Student: Our target is a phage gp6-like head-tail connector protein from Acinetobacter, possibly one domain of it. Its sequence is: MSDYNITLEKLKQYLSVVHSRDDQFIESLIQVAIEDVQNCIDRRFDDPTTWGNIALVDPSNNIPAPLEAAVKMVVDDLYHNRSTQFDKSLFDNKTFTRLFSPYRKMGV
The binder is a 74-residue minibinder, and it starts as: DDDDDDADDDGEGGGARRRRRRRRRRLRRYRRIYLALKEVLEAWEKNGHFPGISRELLLEMMEDTEEEMAEVLQ

A model of the two together, with the target as the first chain:
């Protein structure tokens, strides 16, 4: 199963990458970013028992637009700031925090 | 040209050129964030609301991103 509505093509468009030389690298970053966002919200897209009272993933396997944007921001940080940990700059970014915070599990 | 000045920097390796490239990369990143937020706002208005995210909050995040871009440009 492909990973939700987050495709290589979407990320390449977001990053403005027109060549294919980094395709595998970007795909690996997408997986890392999905994991990081899941850790931020303490919920798993593939485990409905973690969703609580929200429909985190829809029947078409799409995640909410704010979480998609959060994943794009993580991939962007990893792709362009490879020597700098994304958690130092991105975690302090109010936009990133505000995008995922409403989806956080209560108490975390 | 999202690779900044790396292709343009083949003739001069000075610190000023690298600082200008970093500034342009930061601007492009903030612009990408702004556009992503605009897409979220459009999804909010078109397909329905998201839990815990108001239209006002999205607009505030876009304003904050614009302020970051303005600080880089000064």
């Amino acid at each position: 199963m492909s990973d939700y509505n987050i495709t290589l093509e979407k990320l390449k468009q977001y990053l403005s990458v027109v060549h294919s030389r980094d395709d595998q690298f970007i795909e690996s970053l997408i997986q890392v970013a999905i994991e990081d966002v899941q850790n931020c919200i303490d919920r798993r897209f593939d485990d409905p028992t973690t969703w609580g009272n929200i429909a985190l993933v829809d029947p078409s396997n799409n995640i909410p637009a704010p979480l998609e944007a959060a994943v794009k921001m993580v991939v962007d940080d990893l792709y362009h700031n490879r020597s700098t940990q994304f958690d130092k700059s991105l975690f302090d970014n109010k936009t990133f925090t505000r995008l995922f915070s409403p989806y956080r599990k209560m108490g975390v | 040209d999202d690779d900044d000045d790396d292709a343009d920097d083949d003739g001069e390796g000075g610190g000023a050129r690298r600082r200008r490239r970093r500034r342009r990369r930061r601007l492009r990143r903030y612009r990408r964030i702004y556009l992503a937020l605009k897409e979220v706002l459009e999804a909010w208005e078109k397909n329905g609301h998201f839990p815990g995210i108001s239209r006002e909050l999205l607009l505030e995040m876009m304003e904050d991103t614009e302020e970051e871009m303005a600080e880089v440009l000064q």
What does the binding site look like?

Tutor: It is mostly helical, with a greasy surface made by the target's Y14, L15, A65, P66, A69, M73, T95, L99, P102 and Y103. Charges sit among these: acidic D76 and D77, and basic K72 and R98. The binder lays helix 1 across much of this surface, its R29 and R32 pairing with D77 and D76. A loop carrying F50, P51 and I53 reaches A65, P66, P102 and Y103, and helix 2 meets R98 through L57, E60, M61 and D64. Structures and outcomes alike are computed, the outcomes from how well a model rates each interface; nothing here is measured.

Student: The first mutant carries R28L and E39D, both in helix 1. What do the old residues do?

Tutor: R28 has no steady contact with the target, while E39 forms a salt bridge with the target's K72. Predicted binding is essentially unchanged, so the incumbent stays. L28 still finds no partner, and D39 only grazes K72, probably because aspartate is a shorter acid. Binder I53 also picks up the target's L99.

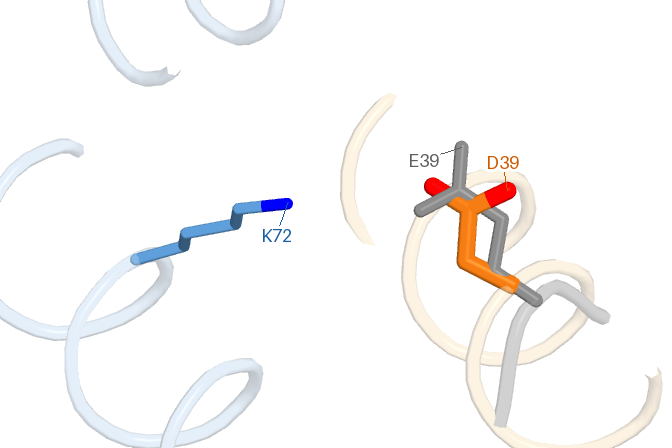
E39D, with the old side chain gray, the new one orange and the target's K72 blue. Here and below, any dashes link polar atoms that lie close in one sampled model; only those that persist from model to model count as bonds in the text.

Student: Next come L37M and V40P, again in helix 1. L37 rests against the target's T95 and L99, and V40 against P66. How does this mutant fare?

Tutor: Predicted binding is far weaker, and the incumbent is kept. The model can't place this mutant reliably, so there are no new contacts to read. Proline tends to disrupt helices, which may be part of the trouble, but the two mutations aren't separated.

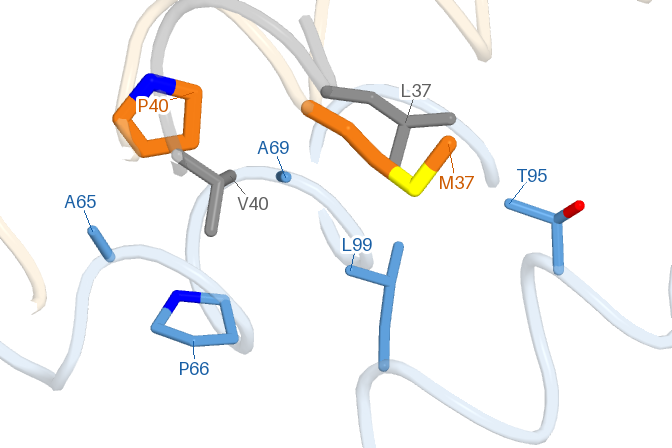
V40P and L37M, with the target's A65, P66, A69, T95 and L99.

Student: What about E60K with D64W in helix 2?

Tutor: Both old residues are acids that form salt bridges with the target's R98. Predicted affinity falls sharply, and the incumbent remains. No dependable placement comes out of the model. A likely reason is charge: the pair removes two acids facing a basic residue and adds a lysine that would repel it.

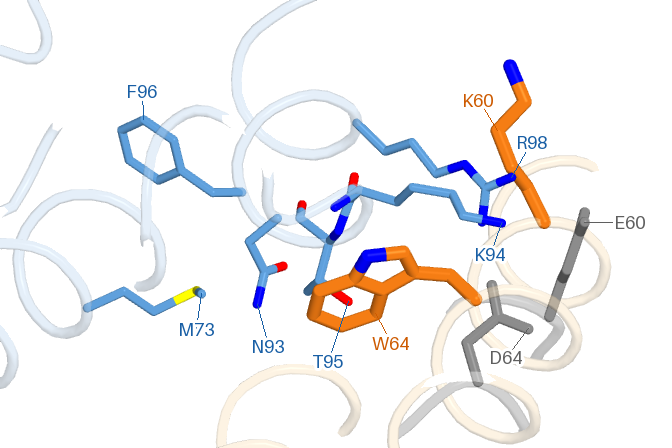
D64W and E60K laid onto the earlier design's pose, with the target's M73, N93, K94, T95, F96 and R98.

Student: Now D2W, in the loose N-terminal stretch, together with M61N in helix 2.

Tutor: D2 touches nothing steadily, whereas M61 lies against the target's T95 and R98. With both changed, predicted binding is much weaker and the incumbent holds. The new contacts can't be trusted. Asparagine is smaller and more polar than methionine, so it probably covers this patch less well, though D2W may contribute too.

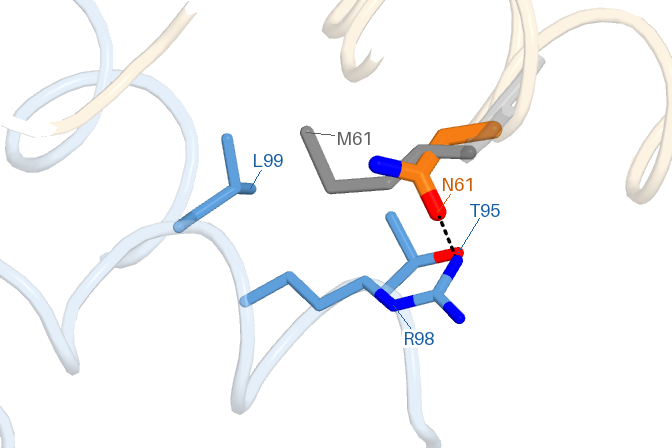
M61N, with the target's T95, R98 and L99.

Student: Suppose L37M returns, this time with V40A. The old contacts are still T95 and L99 for L37, and P66 for V40.

Tutor: The mutant is again predicted to bind far more weakly, and we stay with the incumbent. Once more the model settles on no clear arrangement. Alanine suits a helix but is smaller than valine, so lost contact with P66 is a plausible cause. L37M is present in both mutants and could be responsible as well.

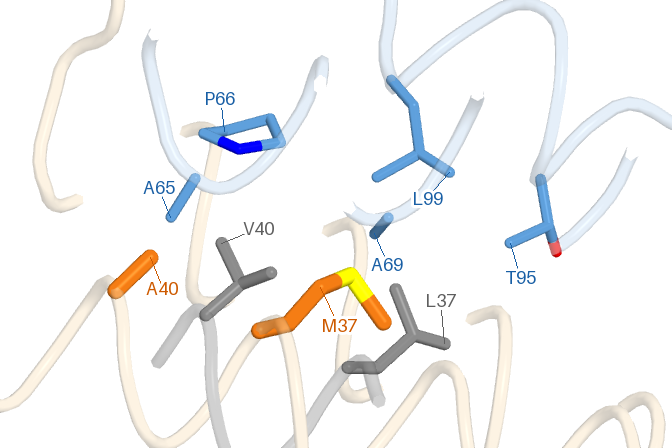
V40A and L37M, with the target's A65, P66, A69, T95 and L99.

Student: The next mutant pairs A36L in helix 1 with F50Y in the loop. What is there beforehand?

Tutor: A36 touches only the target's Y14, and F50 sits on A65 and P66. Predicted binding is stronger, so this mutant becomes the incumbent. L36 now reaches Y14, A69, K72 and M73, and Y50 adds P64 to its two earlier neighbors. L37 gives up L99 but keeps T95. The larger greasy side chain at 36 probably helps by covering more surface, but the contributions of the two mutations can't be split.

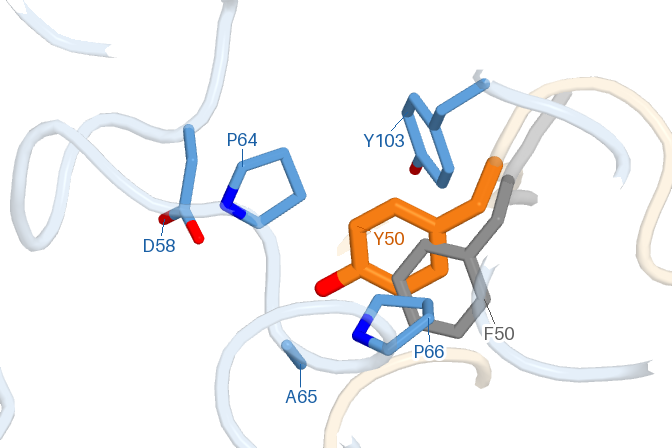
F50Y, with the target's D58, P64, A65, P66 and Y103.

Student: From that design, try R25T in helix 1 and G52I in the loop.

Tutor: R25 makes no steady contact, and G52 comes only marginally near the target's P102. Predicted affinity falls, and the incumbent stays. Yet I52 gains I54, P102 and Y103, and V40 gains A65. Against that, the neighboring P51 loses Y103. Perhaps the bulk added at 52 disturbs the loop, but the contacts alone don't settle it.

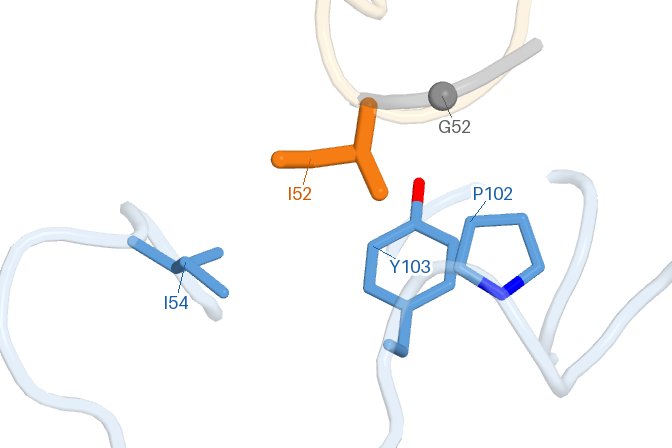
G52I, with the target's I54, P102 and Y103.

Student: Then R22K and R29D, both in helix 1?

Tutor: R22 has no steady partner; R29 forms a salt bridge with the target's D77. This mutant is predicted to bind less well, so the incumbent is retained. D29 now lies close to D76 and D87, acid beside acid, and that repulsion is the likely reason. R32 gains a hydrogen bond to the backbone of L15, which doesn't make up for it. K22 still touches nothing steadily.

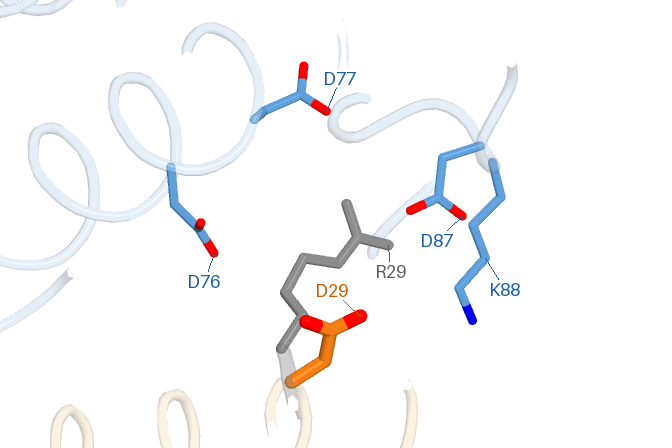
R29D, with the target's D76, D77, D87 and K88.

Student: And R22Y with V40F, where V40 still rests on P66?

Tutor: R22 is again without a steady contact. Predicted binding drops a long way, and the incumbent stands. The model offers no arrangement firm enough to interpret. Phenylalanine is much larger than valine and may not fit against P66, though R22Y can't be ruled out as a cause.

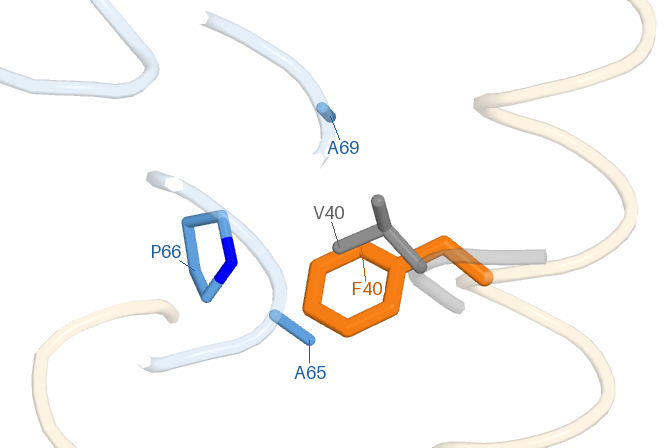
V40F, with the target's A65, P66 and A69.

Student: The next pair is E39W in helix 1 and H49P in the loop. E39 holds its salt bridge with K72; does H49 do anything?

Tutor: Nothing steady against the target. Predicted affinity rises, and the mutant takes over as the incumbent. W39 leaves K72 and lies against A65 and E68, while P49 still has no steady contact. A broad aromatic surface may outweigh one salt bridge here, but H49P came along and could share the credit.

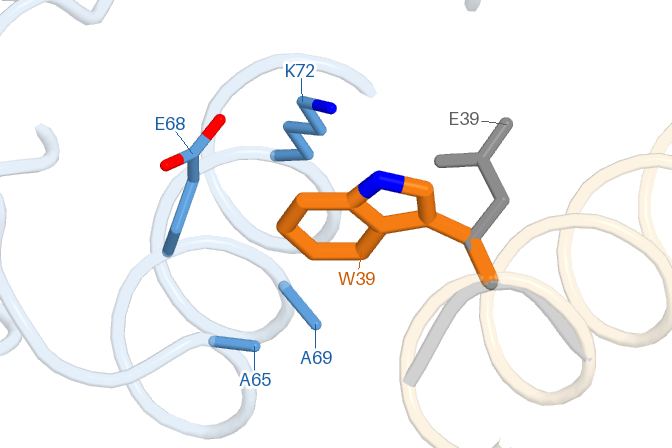
E39W, with the target's A65, E68, A69 and K72.

Student: Now L36V and A43F, both in helix 1.

Tutor: L36 covers the target's Y14, A69, K72 and M73, and A43 just grazes A65. Predicted binding is far weaker, so the incumbent is unchanged. V36 keeps Y14 and A69 but loses K72 and M73, as its shorter side chain would suggest. F43 does gain A65, and L37 regains L99. Those gains don't rescue the mutant, and the bulk of F43 may even add to the harm.

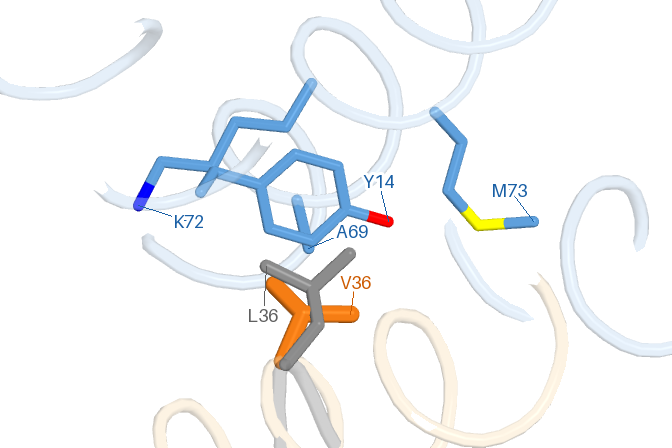
L36V, with the target's Y14, A69, K72 and M73.

Student: What if L36A and L37K are made together? L37 now touches only T95.

Tutor: And L36 still has its four neighbors. The mutant is predicted to bind much more weakly, leaving the incumbent in place. There is no reliable placement to examine. One change cuts away greasy surface and the other puts a charge where leucine sat, so either could plausibly do the damage.

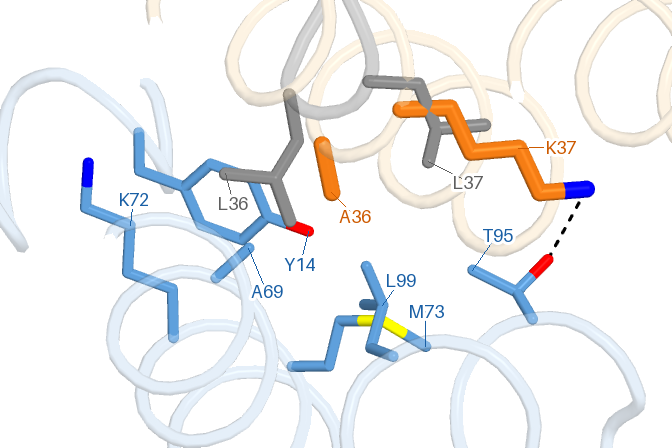
L36A and L37K, with the target's Y14, A69, K72, M73, T95 and L99.

Student: Next, R32H in helix 1 and G52V in the loop.

Tutor: R32 is busy: it lies against the target's Y14 and L15, forms a salt bridge with D76 and hydrogen-bonds to H80. G52 is only marginally near P102. Predicted affinity falls steeply, and the incumbent keeps its place. The model finds no trustworthy fit. Histidine is shorter and usually uncharged, so it probably pairs less well with D76, but G52V is a second suspect.

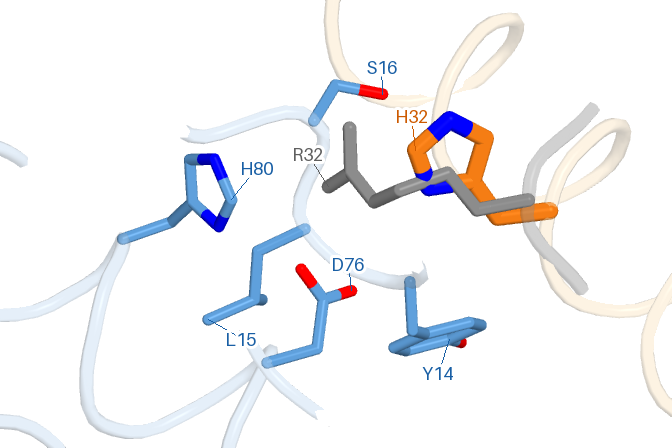
R32H, with the target's Y14, L15, S16, D76 and H80.

Student: How about Y30L and A43M, both in helix 1?

Tutor: Y30 has no steady contact, and A43 only skims the target's A65. This time predicted binding is stronger, and we have a new incumbent. M43 settles against A65, while L30 still touches nothing steadily. Methionine's longer greasy side chain probably helps, though Y30L may matter in a way the contacts don't show.

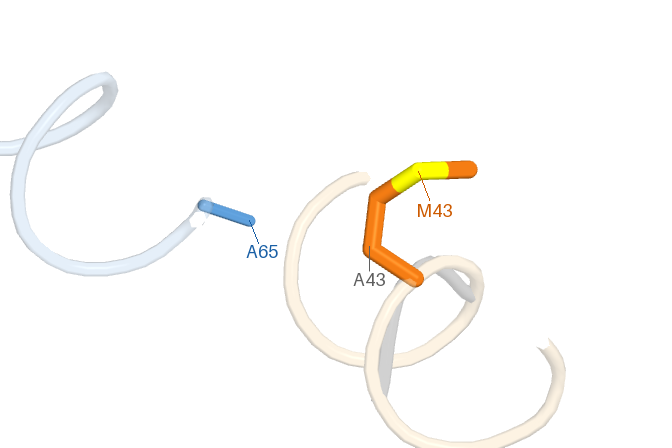
A43M, with the target's A65.

Student: Then L36N in helix 1 with M61Q in helix 2. M61 now reaches T95, R98 and L99, and L36 has its usual four.

Tutor: Predicted binding is weaker, and the incumbent survives. N36 keeps Y14, A69 and K72 and hydrogen-bonds to the backbone of A69, but loses M73. Q61 keeps only R98, and the salt bridges from E60 and D64 to R98 disappear. Polar side chains are probably a poorer match for these greasy contacts.

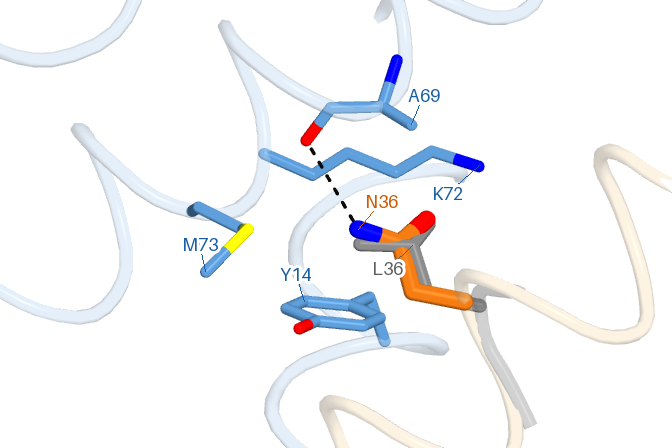
L36N, with the target's Y14, A69, K72 and M73.

Student: Let me ask about I33T and V40K in helix 1. I33 sits on M73 and V40 on P66.

Tutor: The mutant is predicted to bind far less well, so the incumbent stays. Again, no contacts can be read with confidence. Both mutations replace greasy side chains with more polar ones, which likely suits M73 and P66 poorly. Which of them costs more is unknown.

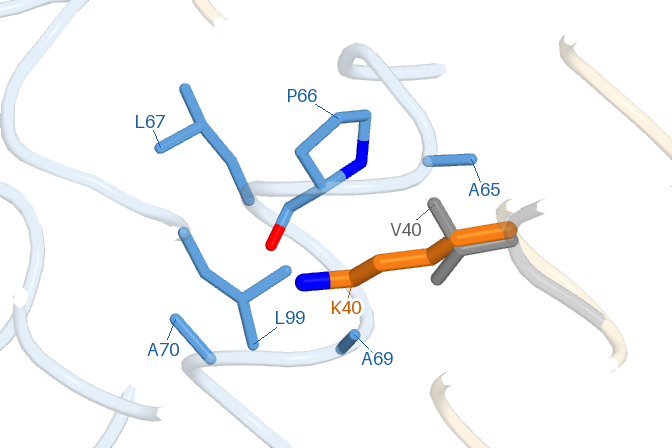
V40K laid onto the earlier design's pose, with the target's A65, P66, L67, A69, A70 and L99.

Student: Now W39E, putting the original acid back in helix 1, plus I53L in the loop.

Tutor: W39 lies on A65 and E68, and I53 on P66 and P102. Predicted binding is about level, and the incumbent is kept. E39 recovers its salt bridge with K72, while L53 keeps P66 but loses P102. V40 also loses P66, and E60 loses R98. The regained charge pair may offset those losses, so tryptophan's advantage at 39 looks less certain.

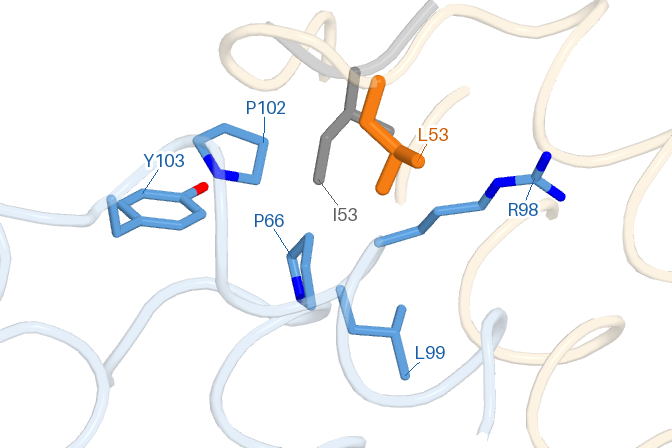
I53L, with the target's P66, R98, L99, P102 and Y103.

Student: What happens with R32M and G52I? R32 is touching Y14 and L15 and pairing with D76.

Tutor: G52, as before, is just within reach of P102. Predicted affinity falls heavily, and the incumbent remains. M32 keeps only Y14, and I52 gains P102 while P51 loses Y103. R28 moves in to pair with D76 and touch H80, and I33 gains T95. Even so, the uncharged methionine probably can't replace what R32 does.

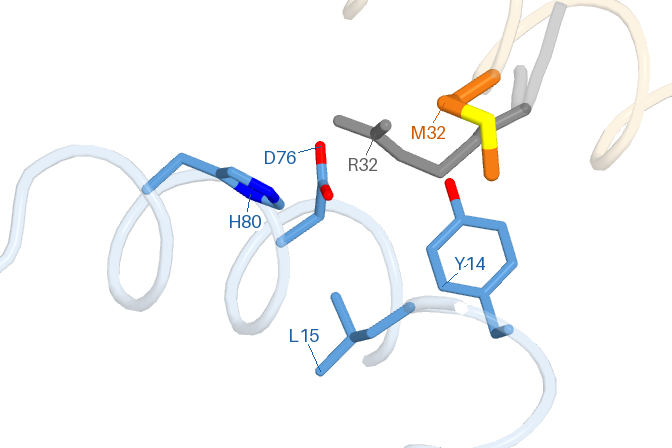
R32M, with the target's Y14, L15, D76 and H80.

Student: And R32L with W39T, both in helix 1?

Tutor: R32 has the same three partners, and W39 still covers A65 and E68. Predicted binding is far weaker, so the incumbent stands. L32 touches Y14 and D76 but can't form a salt bridge, and T39 merely brushes Y14. R28 again pairs with D76 and reaches H80, and I33 gains T95, while E60 loses R98 and M61 loses L99. Losing the charge at 32 is a likely cause, with the smaller T39 perhaps adding to it.

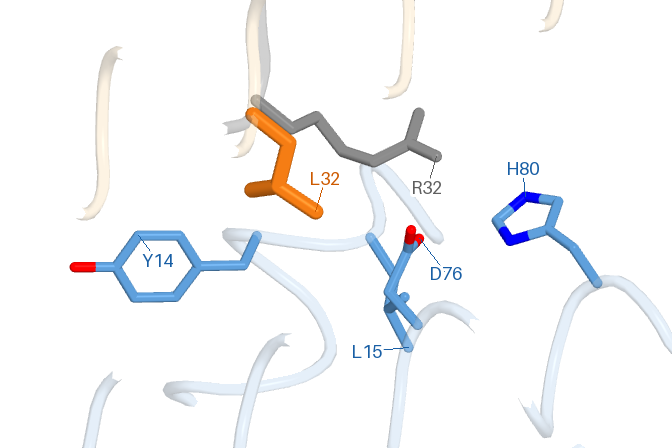
R32L, with the target's Y14, L15, D76 and H80.

Student: So which design is the overall best?

Tutor: The incumbent carrying A36L, F50Y, E39W, H49P, Y30L and A43M. It is predicted to bind far more strongly than the starting design, and its sequence is: DDDDDDADDDGEGGGARRRRRRRRRRLRRLRRIYLLLKWVLEMWEKNGPYPGISRELLLEMMEDTEEEMAEVLQ

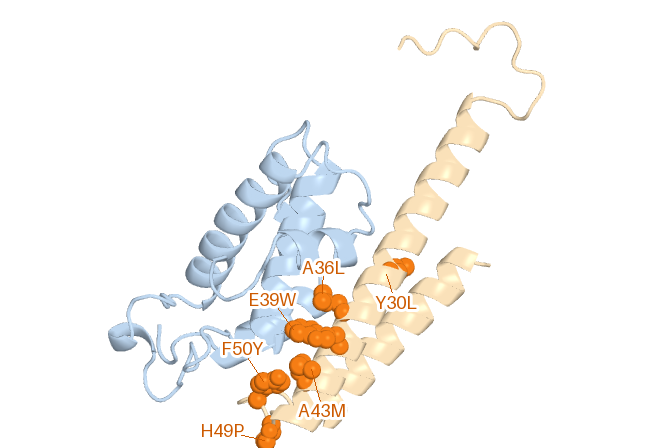
The whole final complex, target pale blue and binder pale orange, with the side chains that differ from the start as orange spheres.

Student: What, then, does this target want from a binder?

Tutor: The predictions favor a greasy face on helix 1, flanked by well-placed charges. At 36 they favor leucine, over Y14, A69, K72 and M73; valine, alanine and asparagine all come in weaker mutants. Position 40 seems to want valine against P66, since proline, alanine, phenylalanine and lysine all accompany large losses. Leucine at 37 and isoleucine at 33 look worth keeping, and methionine at 43 looks better than phenylalanine, though partner mutations cloud each case.

For charge, keep arginine at 32 to face D76: histidine, methionine and leucine all appear in much weaker mutants. A basic residue at 29 suits D77, and an acid there is best avoided. On helix 2, the acids at 60 and 64 suit R98, and methionine at 61 looks better than asparagine or glutamine.

Position 39 is more forgiving, taking tryptophan or an acid, while threonine appears only in a much weaker mutant. In the loop, tyrosine at 50 is favored alongside L36, and 53 seems to accept isoleucine or leucine. Leave glycine at 52, because every mutant with a bulkier residue there is predicted to be weaker, even when it gains contacts. Nearly all these mutations were made in pairs, so treat each lesson as a lead, not a proof.